# Substitutions in a helical minibinder against TusB

A tyrosine on a helix of TusB stands out at this site, with three binder side chains gathered around it. Beside it, a phenylalanine and a valine extend a hydrophobic patch that is rimmed by polar and charged residues. TusB, from Enterobacterales, belongs to a sulfur relay used in tRNA modification.

The target sequence is: MLHTLAKSPTAADLTTLCAIAGNNDAILLLQDGVLCGLVNTHSLEKLISASTSLYALKADVIARGLSARISSNIVLLDYNQFVELSVKHPQQLSW

The starting design, a 65-residue minibinder that meets TusB with its second and third helices, is: DRLRRFLEAEIEKVAGDPKLKAQAESAASLLLKKVEEAPEGERERAERNAMNVFSMIVDRMLANQ

Predicted complex (target, then binder):
Amino acid sequence: MLHTLAKSPTAADLTTLCAIAGNNDAILLLQDGVLCGLVNTHSLEKLISASTSLYALKADVIARGLSARISSNIVLLDYNQFVELSVKHPQQLSW
Amino acid sequence: DRLRRFLEAEIEKVAGDPKLKAQAESAASLLLKKVEEAPEGERERAERNAMNVFSMIVDRMLANQ
């Protein structure tokens, strides 16, 4: 399952996302959802605790000026890498 | 081919930026290849996934221009 998270930490239901996401799933942060992956945040601690592979769309991180603040636990993807992830996980849920 | 026409129409939304157009064409080509490799019984689902993923990519390109 590929979980796409587009909501900021204040709007996102991270508790439900982390409860549903399985070990073989992936979480992709995009849009304002990239704010959930910043170092020294409670949202990042929740995401890491889920033990699910963490990704973020590089273009959205760069557009917000967050490249220096995004956690090293999160793999940044270009558009082709996003395509590859989506093929690996043909079922998707949006958050 | 419905998928090819969809991808071409979406690429046109970013065609004014040569760098984005090239990236969109590369992503579309990869998606077409993956749909062609899908088992026949799964092809309709693979096409729907390809269209959804590509629409998201173009939306992000347009938002970040």

All structures and binding effects here are computed, so however plausible they look, none has been measured. Each step starts from the best design so far and is compared with it.

## Step 1: Arg60 to Lys

The binder's Arg60, on helix 3, lies against the target's Gln31 and Leu57 and forms a salt bridge with the target's Asp60, close to the like-charged Arg64 of TusB. Substituting Lys is expected to hurt badly, so Arg stays. No reliable binding pose emerges. Since Lys keeps the charge, the reach and broad, flat guanidinium group of Arg probably matter too.

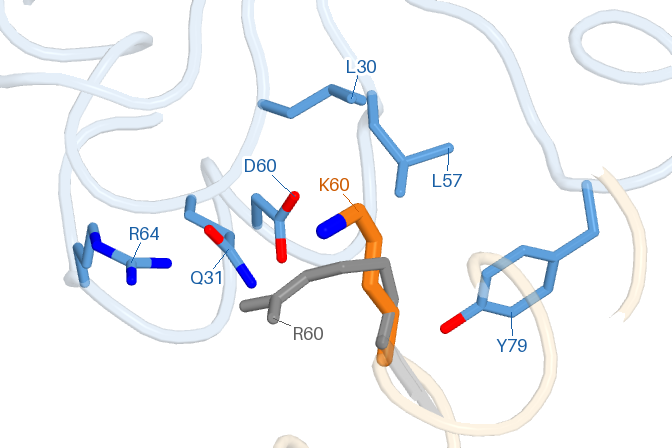
Arg60 to Lys, with the old side chain in gray, the new one in orange, and target residues Leu30, Gln31, Leu57, Asp60, Arg64 and Tyr79 in blue. In every panel, a dashed line is a polar contact in that particular model; the text goes by what most predictions agree on, which may be fewer bonds.

## Step 2: Ser26 to Gln

Ser26, on the binder's helix 2, hydrogen bonds to the target's Asn80. Gln here is expected to hurt and is not kept. It makes a hydrogen bond to Asn80 as well and adds packing against it, so the contacts do not explain the loss. Perhaps the longer side chain costs more to immobilize.

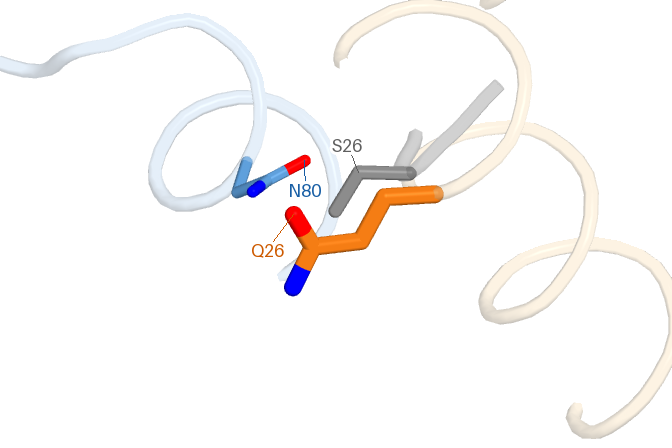
Ser26 to Gln beside the target's Asn80.

## Step 3: Lys34 to Tyr and Met61 to Tyr

The binder's Lys34, on helix 2, forms a salt bridge with TusB's Glu84 and touches Val87, while Met61, on helix 3, rests on the target's Tyr79. Turning both into Tyr is expected to hurt severely, and the pair is dropped. The variant cannot be placed with confidence. The lost charge pair or the bulk of either ring could be responsible.

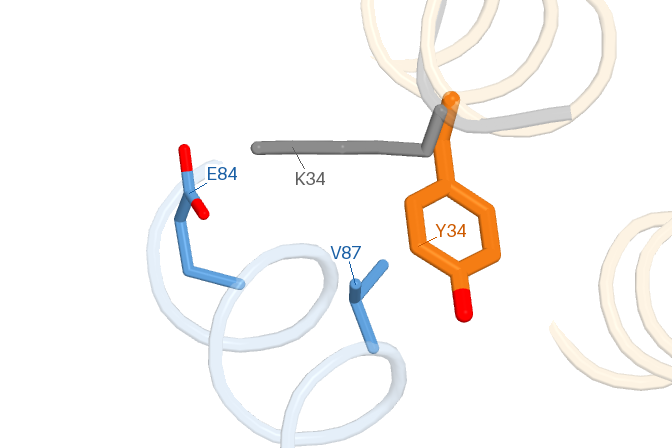
Lys34 to Tyr near the target's Glu84 and Val87, with the variant laid onto the earlier design's pose.

## Step 4: Asn49 to Glu

On helix 3, the binder's Asn49 hydrogen bonds to the target's Gln92. A change to Glu is expected to hurt a great deal, leaving the starting design in place. There is no dependable pose to inspect, but this edge of the site may tolerate a negative charge poorly.

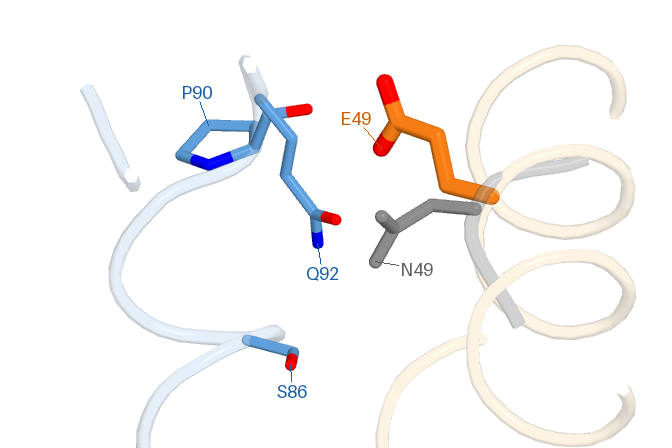
Asn49 to Glu with the target's Ser86, Pro90 and Gln92.

## Step 5: Val53 to Tyr

One turn along helix 3, Val53 sits against the target's Phe82 and Ser86. Tyr in its place is expected to hurt greatly and is rejected. The binder finds no convincing position, plausibly because a phenol ring cannot fit where a compact Val lies between the two proteins.

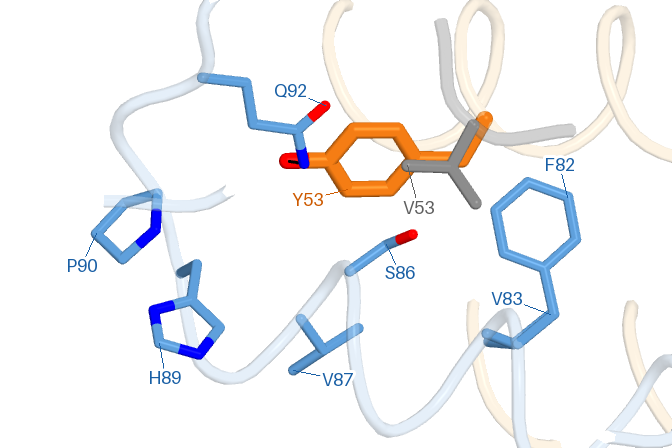
Val53 to Tyr among the target's Phe82, Val83, Ser86, Val87, His89, Pro90 and Gln92.

## Step 6: Asn49 to Arg

The binder's Asn49, hydrogen bonded to the target's Gln92, now becomes Arg. This is expected to help a great deal, and the variant becomes the best design so far. Arg49 gives up the hydrogen bond and lies against Pro90 in a TusB loop. Its long aliphatic stem probably suits the proline ring. The contrast with Glu also suggests a preference for positive charge, although no salt bridge appears.

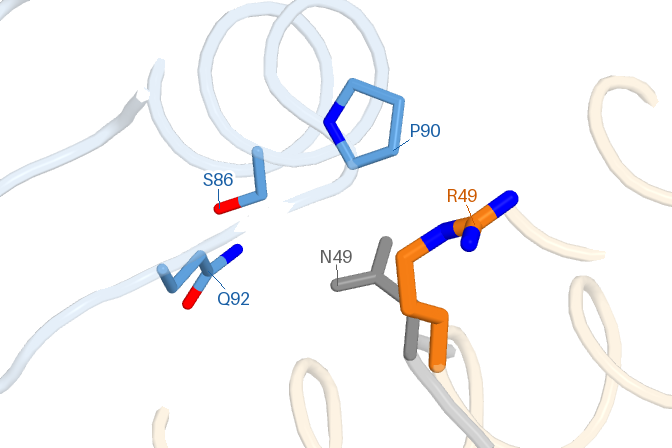
Asn49 to Arg with the target's Ser86, Pro90 and Gln92.

## Step 7: Leu30 to Phe and Arg49 to Glu

The binder's Leu30, on helix 2, touches the target's Asn80, Val83 and Glu84, and Arg49 touches Pro90. Replacing them with Phe and Glu is expected to hurt badly, so neither is retained. No trustworthy complex results. Glu49 already fares poorly alone and could account for the loss, which leaves the effect of Phe30 unknown.

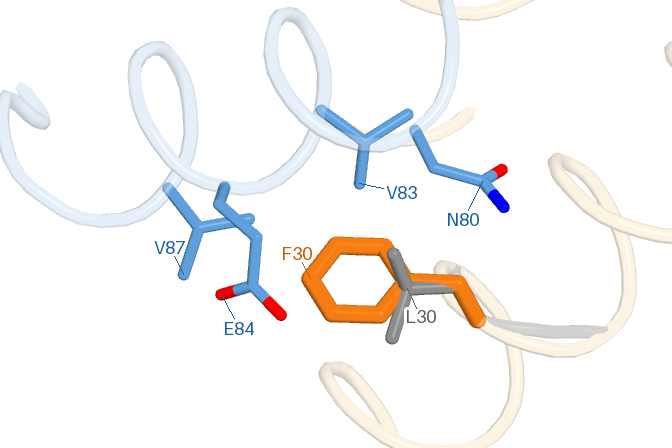
Leu30 to Phe near the target's Asn80, Val83, Glu84 and Val87, with the variant superimposed on the earlier design's pose.

## Step 8: Arg49 to Phe and Met61 to Tyr

Aromatic rings replace two flexible side chains of helix 3, Arg49 on the target's Pro90 and Met61 on its Tyr79. Together they are expected to hurt severely and are discarded. The binding pose is again uncertain. Both variants containing Tyr61 fare badly, which casts suspicion on it, but neither isolates it.

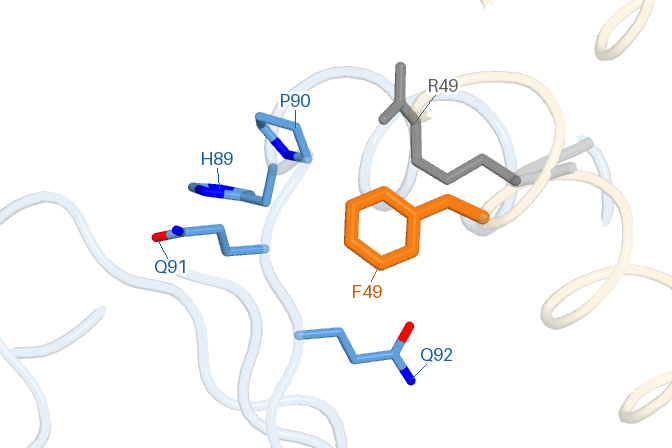
Arg49 to Phe beside the target's His89, Pro90, Gln91 and Gln92.

## Step 9: Leu31 to Met and Val53 to Ser

The binder's Leu31, on helix 2, contacts TusB's Val83, while Val53 now meets Phe82, Val83 and Ser86. The double substitution to Met and Ser is expected to hurt greatly, and it is set aside. It yields no reliable pose. A small polar Ser would probably leave the hydrophobic patch poorly covered, though Met31 may contribute.

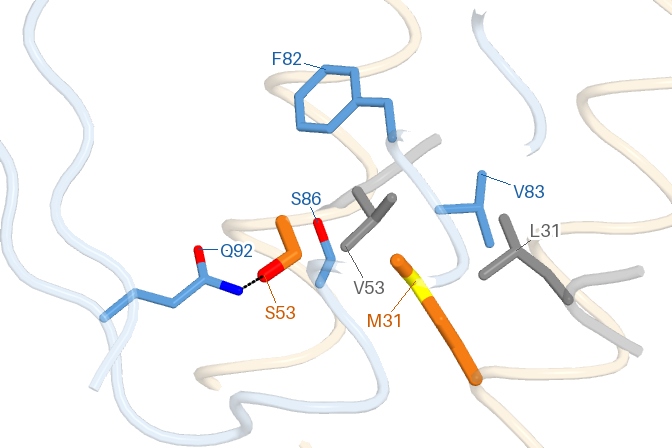
Val53 to Ser and Leu31 to Met with the target's Phe82, Val83, Ser86 and Gln92.

## Step 10: Ala27 to Leu

Ala27, on helix 2, hydrogen bonds through its backbone to the target's Asn80. Enlarging it to Leu is expected to hurt badly, so Ala remains. Leu27 contacts the target's Tyr79 and Asn80, but the backbone bond disappears, as do the bond from Ser26 to Asn80 and the packing of the binder's Leu30 against Glu84. The extra bulk seems to push helix 2 out of its close fit.

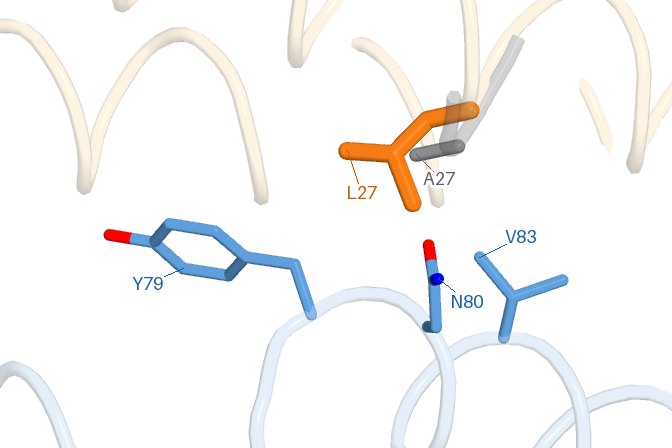
Ala27 to Leu next to the target's Tyr79, Asn80 and Val83.

## Step 11: Asn52 to Arg

Asn52, on the binder's helix 3, has no persistent contact with TusB. Arg at this position is expected to help, and it joins Arg49 in the best design so far. Arg52 hydrogen bonds to the target's Gln92, the former partner of Asn49. Its length probably lets the binder engage Gln92 and Pro90 at once.

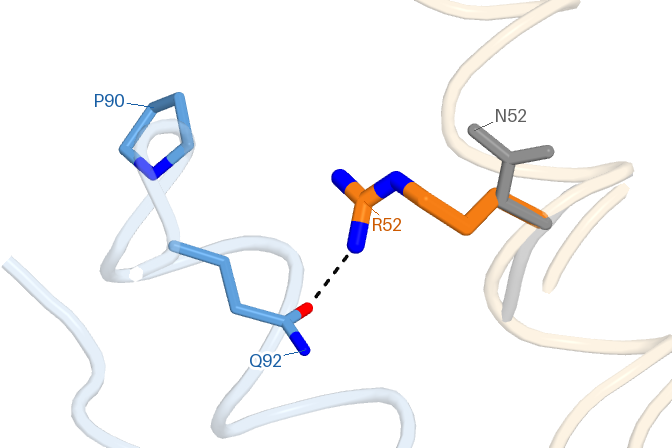
Asn52 to Arg with the target's Pro90 and Gln92.

## Step 12: Lys19 to Thr

The binder's Lys19, on helix 2, makes no lasting contact with the target. Swapping it for Thr is expected to make little difference, and Lys is kept. Thr19 also stays clear of TusB, as one would expect for a position outside the interface.

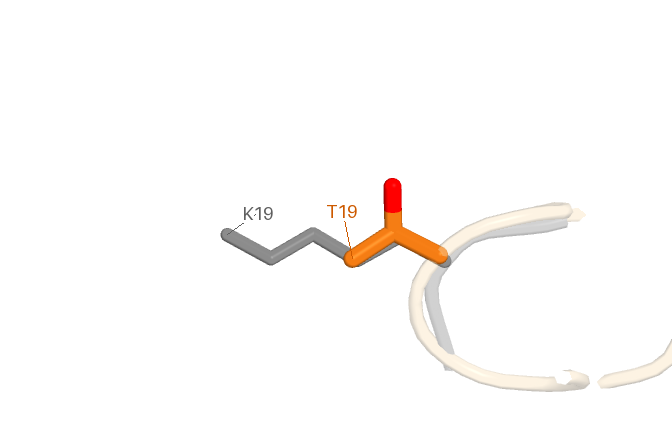
Lys19 to Thr, with no target residue close enough to be drawn.

## Step 13: Leu30 to Gln and Met56 to Ile

The binder's Leu30 lies across the target's Asn80, Val83 and Glu84, and Met56, on helix 3, rests against Phe82. Gln and Ile together are expected neither to help nor to hurt appreciably, and they are not carried forward. Gln30 hydrogen bonds to Glu84 and to both the backbone and side chain of Asn80, while still touching Asn80 and Val83. Ile56 keeps the Phe82 contact, but Ala27 loses its backbone bond to Asn80. The new bonds may only repay that loss and the cost of stripping water from an amide, or the two substitutions may offset each other.

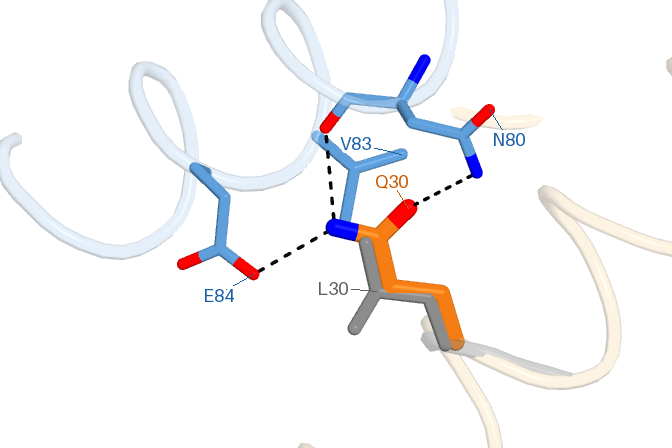
Leu30 to Gln with the target's Asn80, Val83 and Glu84.

## Step 14: Ile57 to Leu

Ile57, on the binder's helix 3, touches two target rings, Tyr79 and Phe82. Its isomer Leu is expected to hurt severely and is not adopted. Leu keeps both contacts and adds Val83, while the binder's Leu20 reaches Tyr79 and its Asn64 reaches Ala59. However, Ala27 loses its bond to Asn80, and the binder's Leu30 comes off Asn80 and Val83. Moving the branch point apparently shifts the whole binder, and the added contacts seem not to compensate for unseating helix 2.

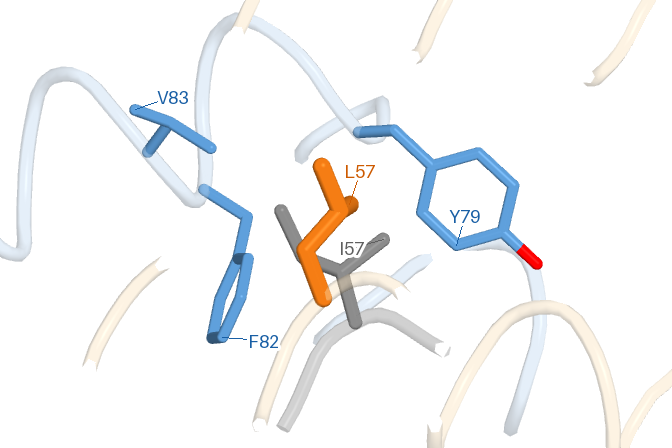
Ile57 to Leu against the target's Tyr79, Phe82 and Val83.

## Step 15: Asp1 to Ser and Leu31 to Ser

Asp1, in the binder's N-terminal loop, has no regular partner on TusB, whereas Leu31 contacts the target's Val83. Making both Ser is expected to help, and both are carried forward. Ser1 remains free of the target and Ser31 only grazes Val83, so the contacts offer no clear explanation. A smaller residue at 31 might ease crowding, or removing a negative charge might matter, but the two cannot be separated.

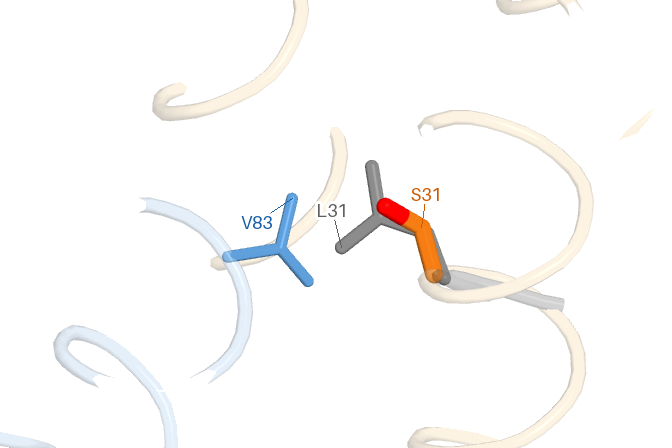
Leu31 to Ser near the target's Val83.

## Step 16: Asn64 to Phe

The binder's Asn64, at the end of helix 3, hydrogen bonds to the target's Asp60 and touches Ala63. Phe is expected to hurt, so Asn stays. The ring lies against the target's Ala59 and Ala63 but cannot make the hydrogen bond, and two small alanines probably offer too little in exchange.

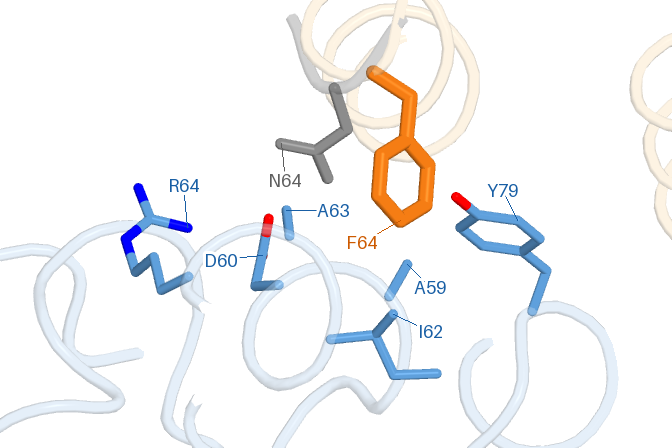
Asn64 to Phe with the target's Ala59, Asp60, Ile62, Ala63, Arg64 and Tyr79.

## The resulting design and what TusB wants

The best design overall comes from step 15 and carries Asp1 to Ser, Leu31 to Ser, Asn49 to Arg and Asn52 to Arg. It is predicted to bind far better than the starting design, with a confidently modelled interface.

Its sequence is: SRLRRFLEAEIEKVAGDPKLKAQAESAASLSLKKVEEAPEGERERAERRAMRVFSMIVDRMLANQ

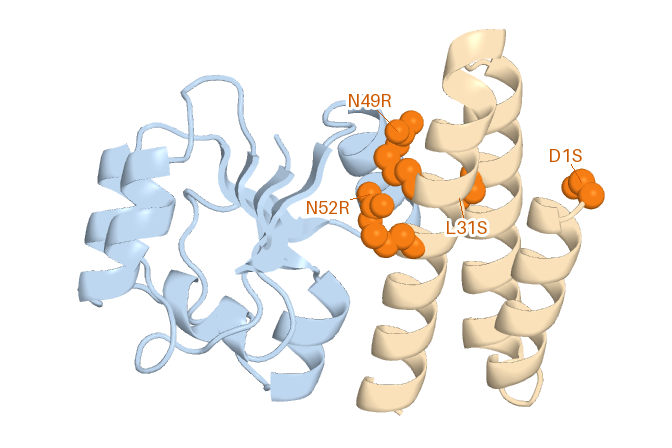
The whole final complex, with TusB in pale blue, the binder in pale orange, and side chains that differ from the start as orange spheres.

The predictions favor a closely fitted aliphatic core, with the binder's Val53, Met56, Ile57 and Met61 covering the target's Tyr79, Phe82 and Val83. Shape counts here, with compact Val preferred to Tyr at 53 and Ile to Leu at 57. On helix 2, small residues at 26 and 27 hold the target's Asn80 through hydrogen bonds, while Gln23, Leu30 and Lys34 add packing. Gln30 with Ile56 is tolerated, and position 31 need not be hydrophobic.

At the rim, the predictions favor long, positive side chains, with Arg49 on the target's Pro90, Arg52 bonded to its Gln92 and Arg60 paired with its Asp60, which also takes a hydrogen bond from the binder's Asn64. They argue against Glu at binder position 49, Lys at 60, Phe at 64 and added bulk at 26, 27 or 53, even where a larger side chain gains contacts.